# Side-chain changes in a minibinder against methionine sulfoxide reductase MsrB

The site on peptide methionine sulfoxide reductase MsrB posed a problem of mixed chemistry. Aromatic rings and cysteines lay among charged side chains and loops with exposed backbone, so a binder had to cover nonpolar surface while accommodating polar groups. The starting design, an 86-residue minibinder, met it mainly with β-strands.

Target sequence: MTAKDSKSEDEWKQKLTKEQYHVLRLKGTERPFSGKYWNNREKGLYYCAGCGAPLFDSNAQFESGCGWPSFSAPISDKDVDMQSDLSLGMKREEVLCNKCGSHLGHVFDDGPKLTGLRYCINSISLDFKPEV

Starting binder sequence: DNFLKYSLTKEEFDKVLKKLDDKDDYESEHSKEEVKKLFKKIKEALKAGKSVMAFAYKDEDGNTVYFFNFKDPKTGKYIDIILRPR

Backbone model:
């Protein structure tokens, strides 16, 4: 259970672009290779585009060829929620921002050895701030 | 709207393959022989209980594009397959 942002969907529609709303609130998925960050190699932090919470560090980012930015872990496990625990080991799970409940993407069990996880996150769900 | 399936069942993948095989009209960066070999690797990964990303979306012309991404179990490298209607 989390203290999620209580903003109404009408308030979200006013805050977000149409494309952001479609992904963050309506659980759409951006087309592969179409977003800003699938090939971003700069160092910095990725924040939730909906609420500004920190979510991912570029140090956990890796290339998976999947057409979306991919991470081996969030900054902290508390920063994201994963919908539905699975009865048969790691299965596909939806990844949500813990603070505002916005849809971020999905996690797969085929990641690099350290975590075994691959978080495939829509670029439009993220706002990247480079290290200074 | 688009869908994302990251852990296809063998039955679901076989249905996608049947639709693609019934139309020999898809473009790919891979040859048809290469695509068949890659699909065999997908079937092997699914049989071993591994995730395979599958995504279908509409392009600007309304055509369905299929995208697959998975980790090659032998090499550990990630492989893409993009199939576009001709």
């Amino acid at each position: 259970m989390t203290a999620k942002d209580s903003k109404s969907e009408d308030e979200w529609k006013q805050k977000l672009t149409k494309e952001q709303y479609h992904v963050l609130r309506l659980k759409g998925t951006e087309r592969p290779f179409s977003g800003k960050y699938w090939n971003n190699r700069e160092k910095g932090l990725y924040y939730c585009a909906g609420c500004g919470a920190p979510l991912f560090d570029s140090n956990a980012q890796f290339e998976s060829g999947c057409g979306w930015p991919s991470f081996s872990a969030p900054i902290s496990d508390k920063d994201v929620d994963m919908q539905s625990d699975l009865s048969l080991g790691m299965k596909r799970e939806e990844v949500l921002c813990n603070k505002c409940g916005s849809h971020l993407g999905h996690v797969f069990d085929d990641g690099p050895k350290l975590t075994g996880l691959r978080y495939c996150i829509n670029s439009i769900s993220l706002d990247f701030k480079p290290e200074v | 709207d688009n869908f994302l399936k990251y852990s296809l069942t063998k039955e679901e993948f076989d249905k996608v393959l049947k639709k693609l095989d019934d139309k020999d009209d898809y473009e790919s960066e891979h040859s048809k022989e290469e695509v068949k070999k890659l699909f065999k690797k997908i079937k092997e990964a699914l049989k071993a209980g591994k995730s395979v990303m599958a995504f279908a979306y509409k392009d600007e012309d309304g055509n369905t594009v299929y995208f697959f991404n998975f980790k090659d179990p032998k090499t550990g490298k990630y492989i893409d397959i993009i199939l576009r209607p001709r």

All structures and outcomes were computed, and none was confirmed by experiment. Each variant was made from, and compared with, the current lead, initially the starting design. Mutations always refer to the binder.

## K5→M and D80→N

The K5→M and D80→N mutations boosted predicted affinity. In the first strand, K5 had made no stable contact, whereas M5 lay against target T29, W68, H106, F108 and C120 and formed a backbone hydrogen bond to H106. A flexible, uncharged side chain plausibly suited this largely nonpolar patch. In the fourth strand, N80 turned a glancing contact into a hydrogen bond with the target's G65 backbone. Neither mutation could be credited alone, and both were carried forward.

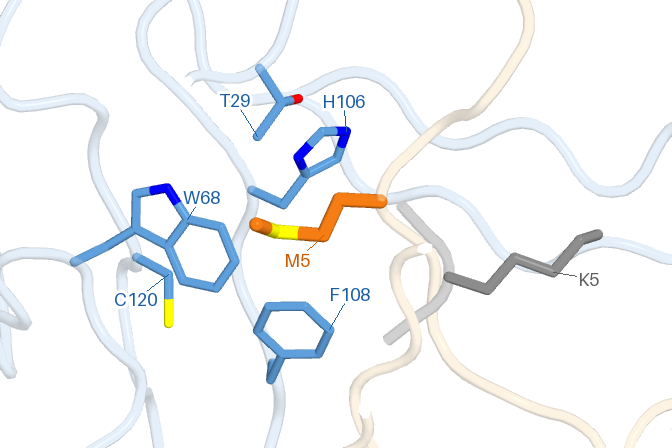
K5→M beside target T29, W68, H106, F108 and C120, with the old binder laid onto the new pose; close-ups show old side chains in gray, new ones in orange and target residues in blue. Only one of the repeated predictions is pictured each time, with dashes for its possible hydrogen bonds; a bond that most other predictions lack is treated as absent in the text.

## K58→Y and Y78→Q

Set against the current lead, K58→Y with Y78→Q was predicted to underperform, and the complex could not be modelled reliably. K58, in the second strand, had hydrogen-bonded through its backbone to target R31. Y78, in the fourth, had rested against target F62, S64 and R118 and hydrogen-bonded to the D110 backbone. Losing that ring was a plausible cause, though the pair left this unresolved.

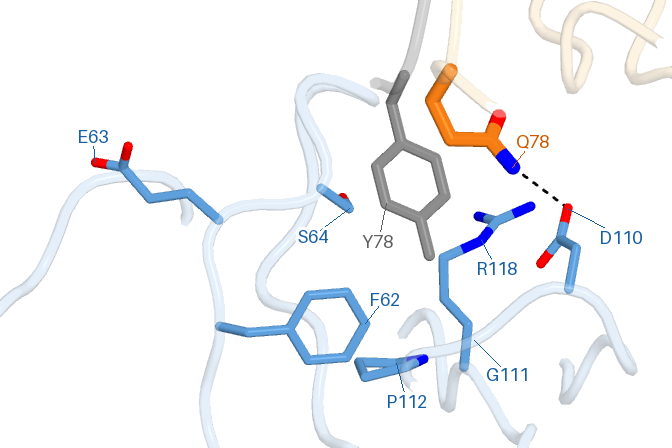
The site of Y78→Q, with target F62, E63, S64, D110, G111, P112 and R118.

## S7→A and E60→A

Predicted binding by the S7→A, E60→A variant resembled that of the current lead, which was retained. S7 had touched target K91 and F108 and paired backbone to backbone with K91; A7 only grazed L88 and R92. The pose shifted, and new contacts, including a backbone bond between binder M5 and target T29, may have compensated. Loop position 60 had no lasting contact in either form.

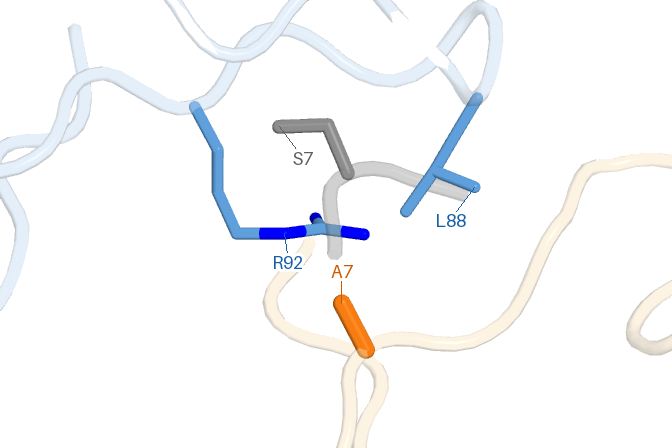
S7→A with target L88 and R92, the old binder laid onto the new pose.

## S51→H, K71→R and Y78→S

The S51→H, K71→R and Y78→S mutations compromised predicted affinity and left the binding mode uncertain. All three original residues had engaged one target loop: S51 hydrogen-bonded to D109, K71 in the third strand to the G111 backbone, and Y78 to the D110 backbone. Larger residues at 51 and 71 might have crowded the loop, and serine could not span the tyrosine's contacts, but these effects were inseparable.

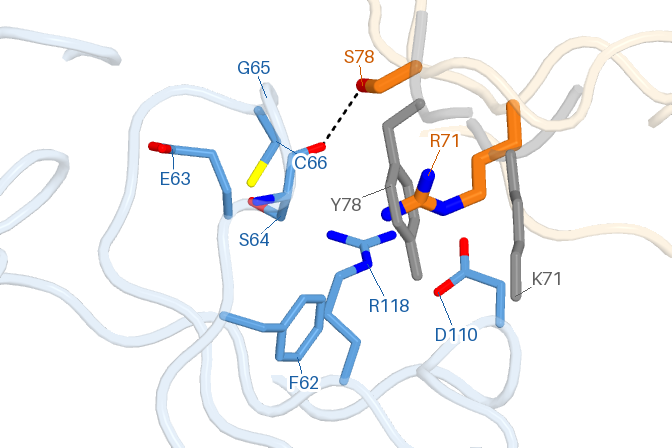
The sites of Y78→S and K71→R, with target F62, E63, S64, G65, C66, D110 and R118.

## Y6→F

In the predictions, Y6→F matched the current lead and was not adopted. Y6, in the first strand, had leaned on target M90, while F6 merely brushed F108. Neither that contact nor the hydroxyl appeared essential.

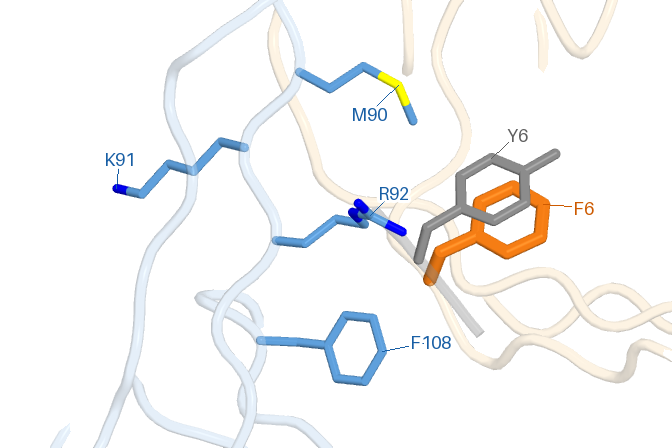
Y6→F with target M90, K91, R92 and F108.

## Y57→F and E60→Q

Modelled binding by the Y57→F, E60→Q variant was comparable to that of the current lead, which stayed in place. F57 covered target R31 and P32 as the tyrosine had, suggesting that this second-strand contact did not need a hydroxyl. Q60 remained off the interface.

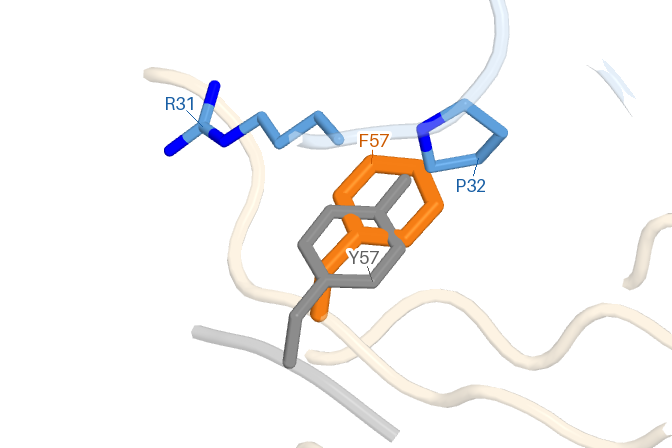
Y57→F with target R31 and P32.

## Y78→E

The Y78→E mutation severely compromised predicted affinity, and no dependable complex emerged. This variant isolated position 78. Glutamate lacked the ring that had lain against target F62, S64 and R118, and might have been repelled by D110. Because the glutamine and serine variants had also fared worse, loss of the tyrosine was a simpler explanation than charge alone.

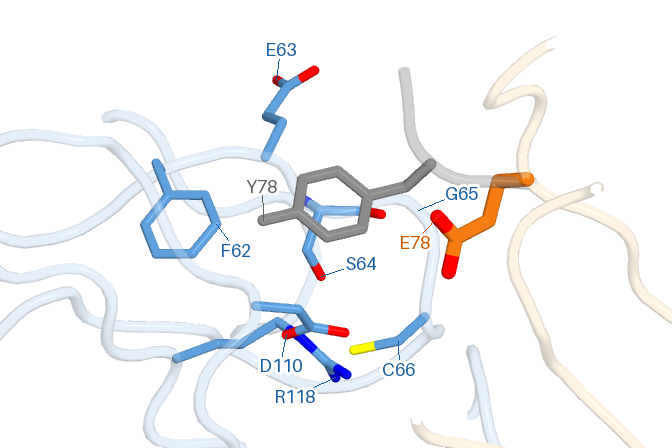
The site of Y78→E, with target F62, E63, S64, G65, C66, D110 and R118.

## L4→W and E60→P

The combination of L4→W and E60→P was computed to perform on a par with the current lead and was set aside. In the first strand, the larger W4 traded leucine's contact with target R92 for one with L88, apparently an even exchange. P60 found no partner on the target.

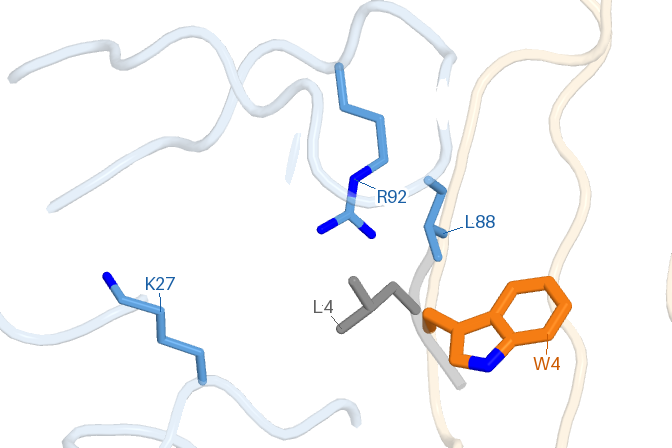
L4→W with target K27, L88 and R92.

## F3→E

Predicted binding by the F3→E variant surpassed that of the current lead. F3, in the N-terminal loop, had lacked a stable partner, while E3 formed a backbone hydrogen bond to target R31. The pose moved, bringing binder L4 against target H22, V23 and T29 and drawing M5 away from H106 and F108. An acid may have suited the surroundings of R31, although a backbone bond did not itself explain the preference. E3 was carried forward.

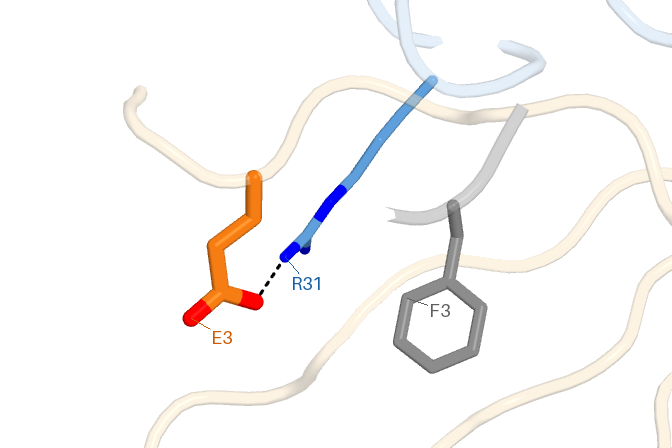
F3→E with target R31, the old binder laid onto the new pose.

## Y57→W, F67→M and I81→L

Together, Y57→W, F67→M and I81→L boosted predicted affinity, and all were kept. In the current lead, Y57 had reached only target R31; the broader W57 also covered P32. In the third strand, M67 preserved phenylalanine's contacts with target P32, C66 and W68, while position 81 stayed off the interface. Another pose shift returned binder M5 to target H106, F108 and C120, although E3 lost its R31 bond. The benefit may have come from this overall fit and could not be assigned to one mutation.

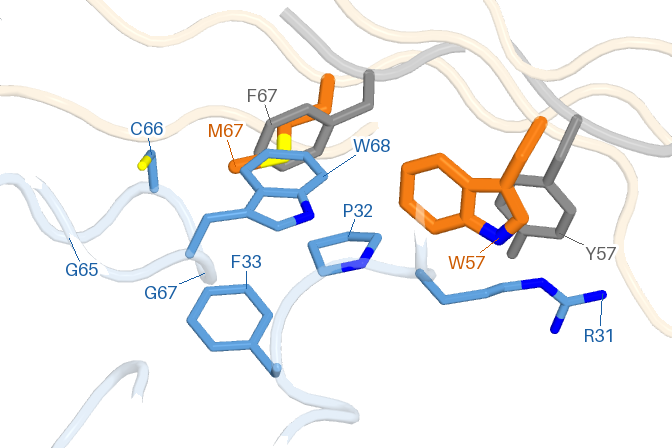
F67→M and Y57→W with target R31, P32, F33, G65, C66, G67 and W68.

## S7→H and A56→Q

The S7→H, A56→Q pair was predicted to outperform the current lead and replaced it. S7 by then only skimmed target K91 and F108. H7 lay against both and against E93, paired with the K91 backbone and hydrogen-bonded to the V107 backbone. Imidazole offered both a flat face and polar nitrogens to this mixed surface. Position 56 had no persistent contact before or after, making H7 the likelier contributor, though it was not tested alone.

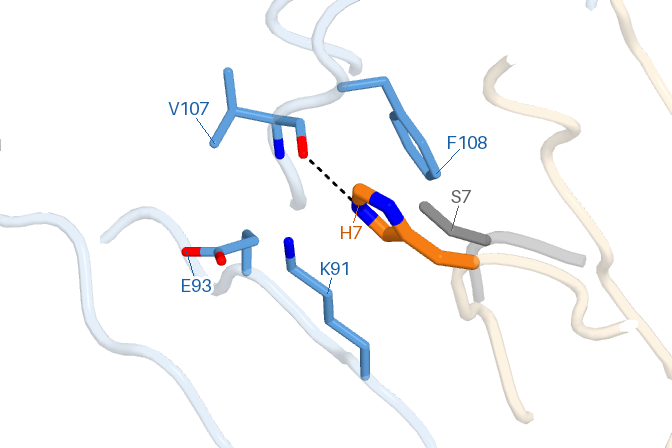
S7→H with target K91, E93, V107 and F108.

## M53→L and F55→M

Computed binding by the M53→L, F55→M variant resembled that of the current lead, so neither mutation was kept. L53 maintained contact with target W68 and F108 and added C120, while M55 met T29, P32 and W68 as phenylalanine had. These second-strand positions seemed to accept more than one nonpolar shape.

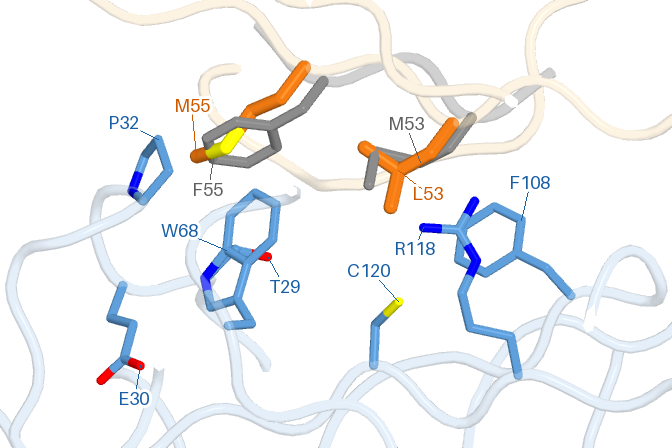
M53→L and F55→M with target T29, E30, P32, W68, F108, R118 and C120.

## S51→D

The S51→D mutation raised predicted affinity and was carried forward. S51 had hydrogen-bonded to target D109 and touched D110. D51 fitted against F108, D109 and D110 and hydrogen-bonded to the D109 backbone, while binder Y6 and H7 gained contact with target R92. Placing a carboxylate near D109 would ordinarily be unfavorable; the more extensive fit may have outweighed that repulsion.

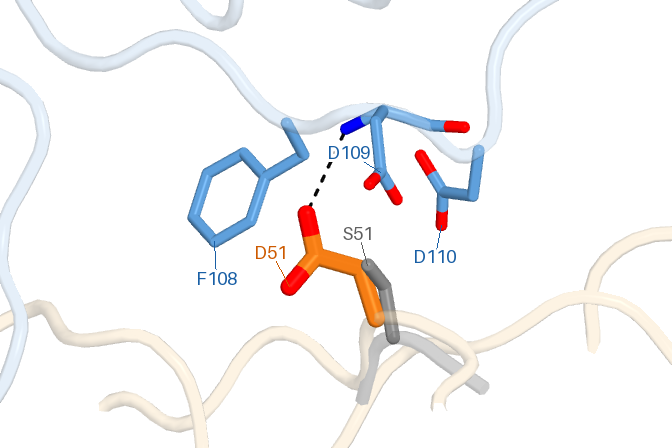
S51→D with target F108, D109 and D110.

## L4→I, D51→S and P85→V

The set of L4→I, D51→S and P85→V was predicted to fall short of the current lead. The β-branched I4 only grazed target M90 and R92, where leucine had sat firmly. S51 reverted to its earlier contacts with target D109 and D110, giving up F108, and position 85 remained disengaged. The result agreed with the preference for D51, though I4 may have contributed.

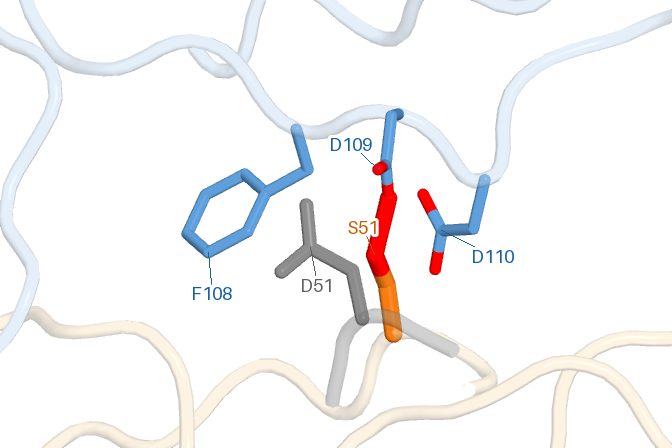
D51→S with target F108, D109 and D110.

## E3→F

Predicted binding by the E3→F variant trailed far behind that of the current lead. E3 had by this stage formed hydrogen bonds to target H22 and the T29 backbone. F3 touched T29, R31 and W68, but its ring could not replace those bonds. Binder L4 also lost target M90 and R92, and M5 lost W68, suggesting that glutamate helped position the first strand. Both directions of this exchange thus favored E3.

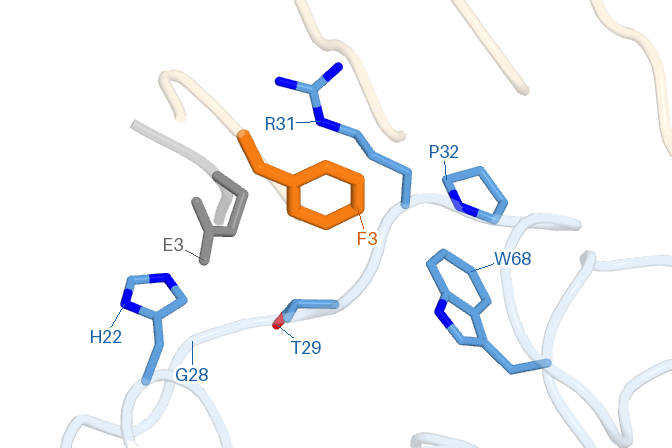
E3→F with target H22, G28, T29, R31, P32 and W68.

## T9→S and M53→L

The T9→S and M53→L mutations left predicted affinity essentially unchanged and were not retained. Loop position 9 had no regular contact either way. L53 kept target F108 and exchanged W68 for R118 and C120, again suggesting that leucine could stand in for methionine here.

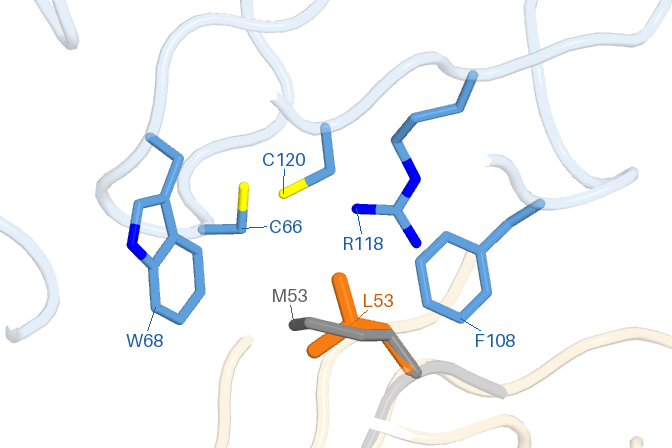
M53→L with target C66, W68, F108, R118 and C120.

## M5→I

In the predictions, M5→I underperformed the current lead. I5 still met target W68, H106 and F108 but no longer reached C120, and binder H7 lost contact with target E93. A new salt bridge between binder E3 and target R31 did not make up the difference. Methionine's longer, unbranched chain probably fitted this patch better.

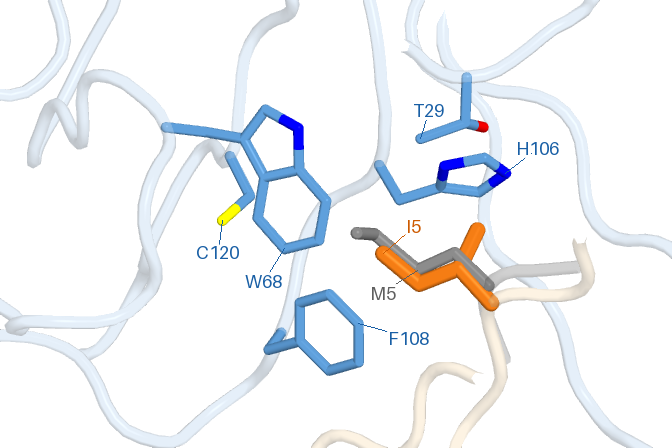
M5→I with target T29, W68, H106, F108 and C120.

## What the predictions favored at this site

The best design was the lead established by S51→D, with a confidently modelled interface and far better predicted binding than the start. It carried F3→E, K5→M, S7→H, S51→D, A56→Q, Y57→W, F67→M, D80→N and I81→L.

Final binder sequence: DNELMYHLTKEEFDKVLKKLDDKDDYESEHSKEEVKKLFKKIKEALKAGKDVMAFQWKDEDGNTVYMFNFKDPKTGKYINLILRPR

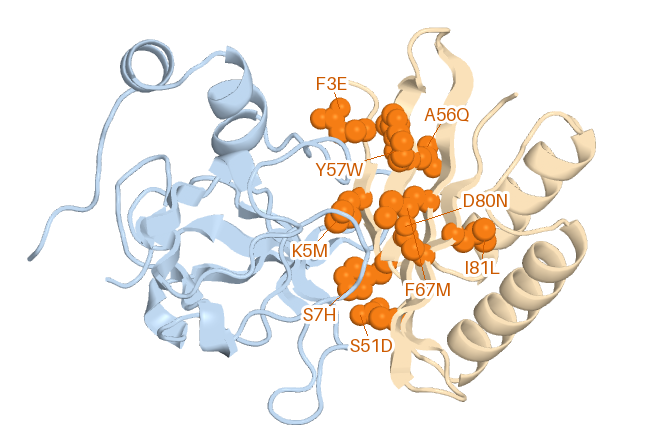
The final complex, with the target in pale blue, the binder in pale orange and side chains differing from the start as orange spheres.

The predictions favored nonpolar coverage of the target surface formed by P32, C66, W68, F108 and C120, supplied by binder M5, M53, F55 and M67. Position 5 preferred methionine to isoleucine, whereas 53 and 55 tolerated leucine and methionine, respectively. An aromatic ring at 57 suited target R31 and P32, and binder Y78 appeared to anchor the patch around target F62, S64 and R118.

Around this surface, the models favored hydrogen bonds, many to target backbone: binder E3 to H22 and T29, H7 to K91 and V107, and D51 to D109. Binder N69 and K71 added bonds to target S64 and R118 and to D110 and G111, respectively, but were not tested individually. Substitutions at position 60, off the interface, showed no evident benefit. The predictions argued against phenylalanine at 3, isoleucine at 5, a return to serine at 51, and replacing Y78 with a smaller polar or acidic side chain.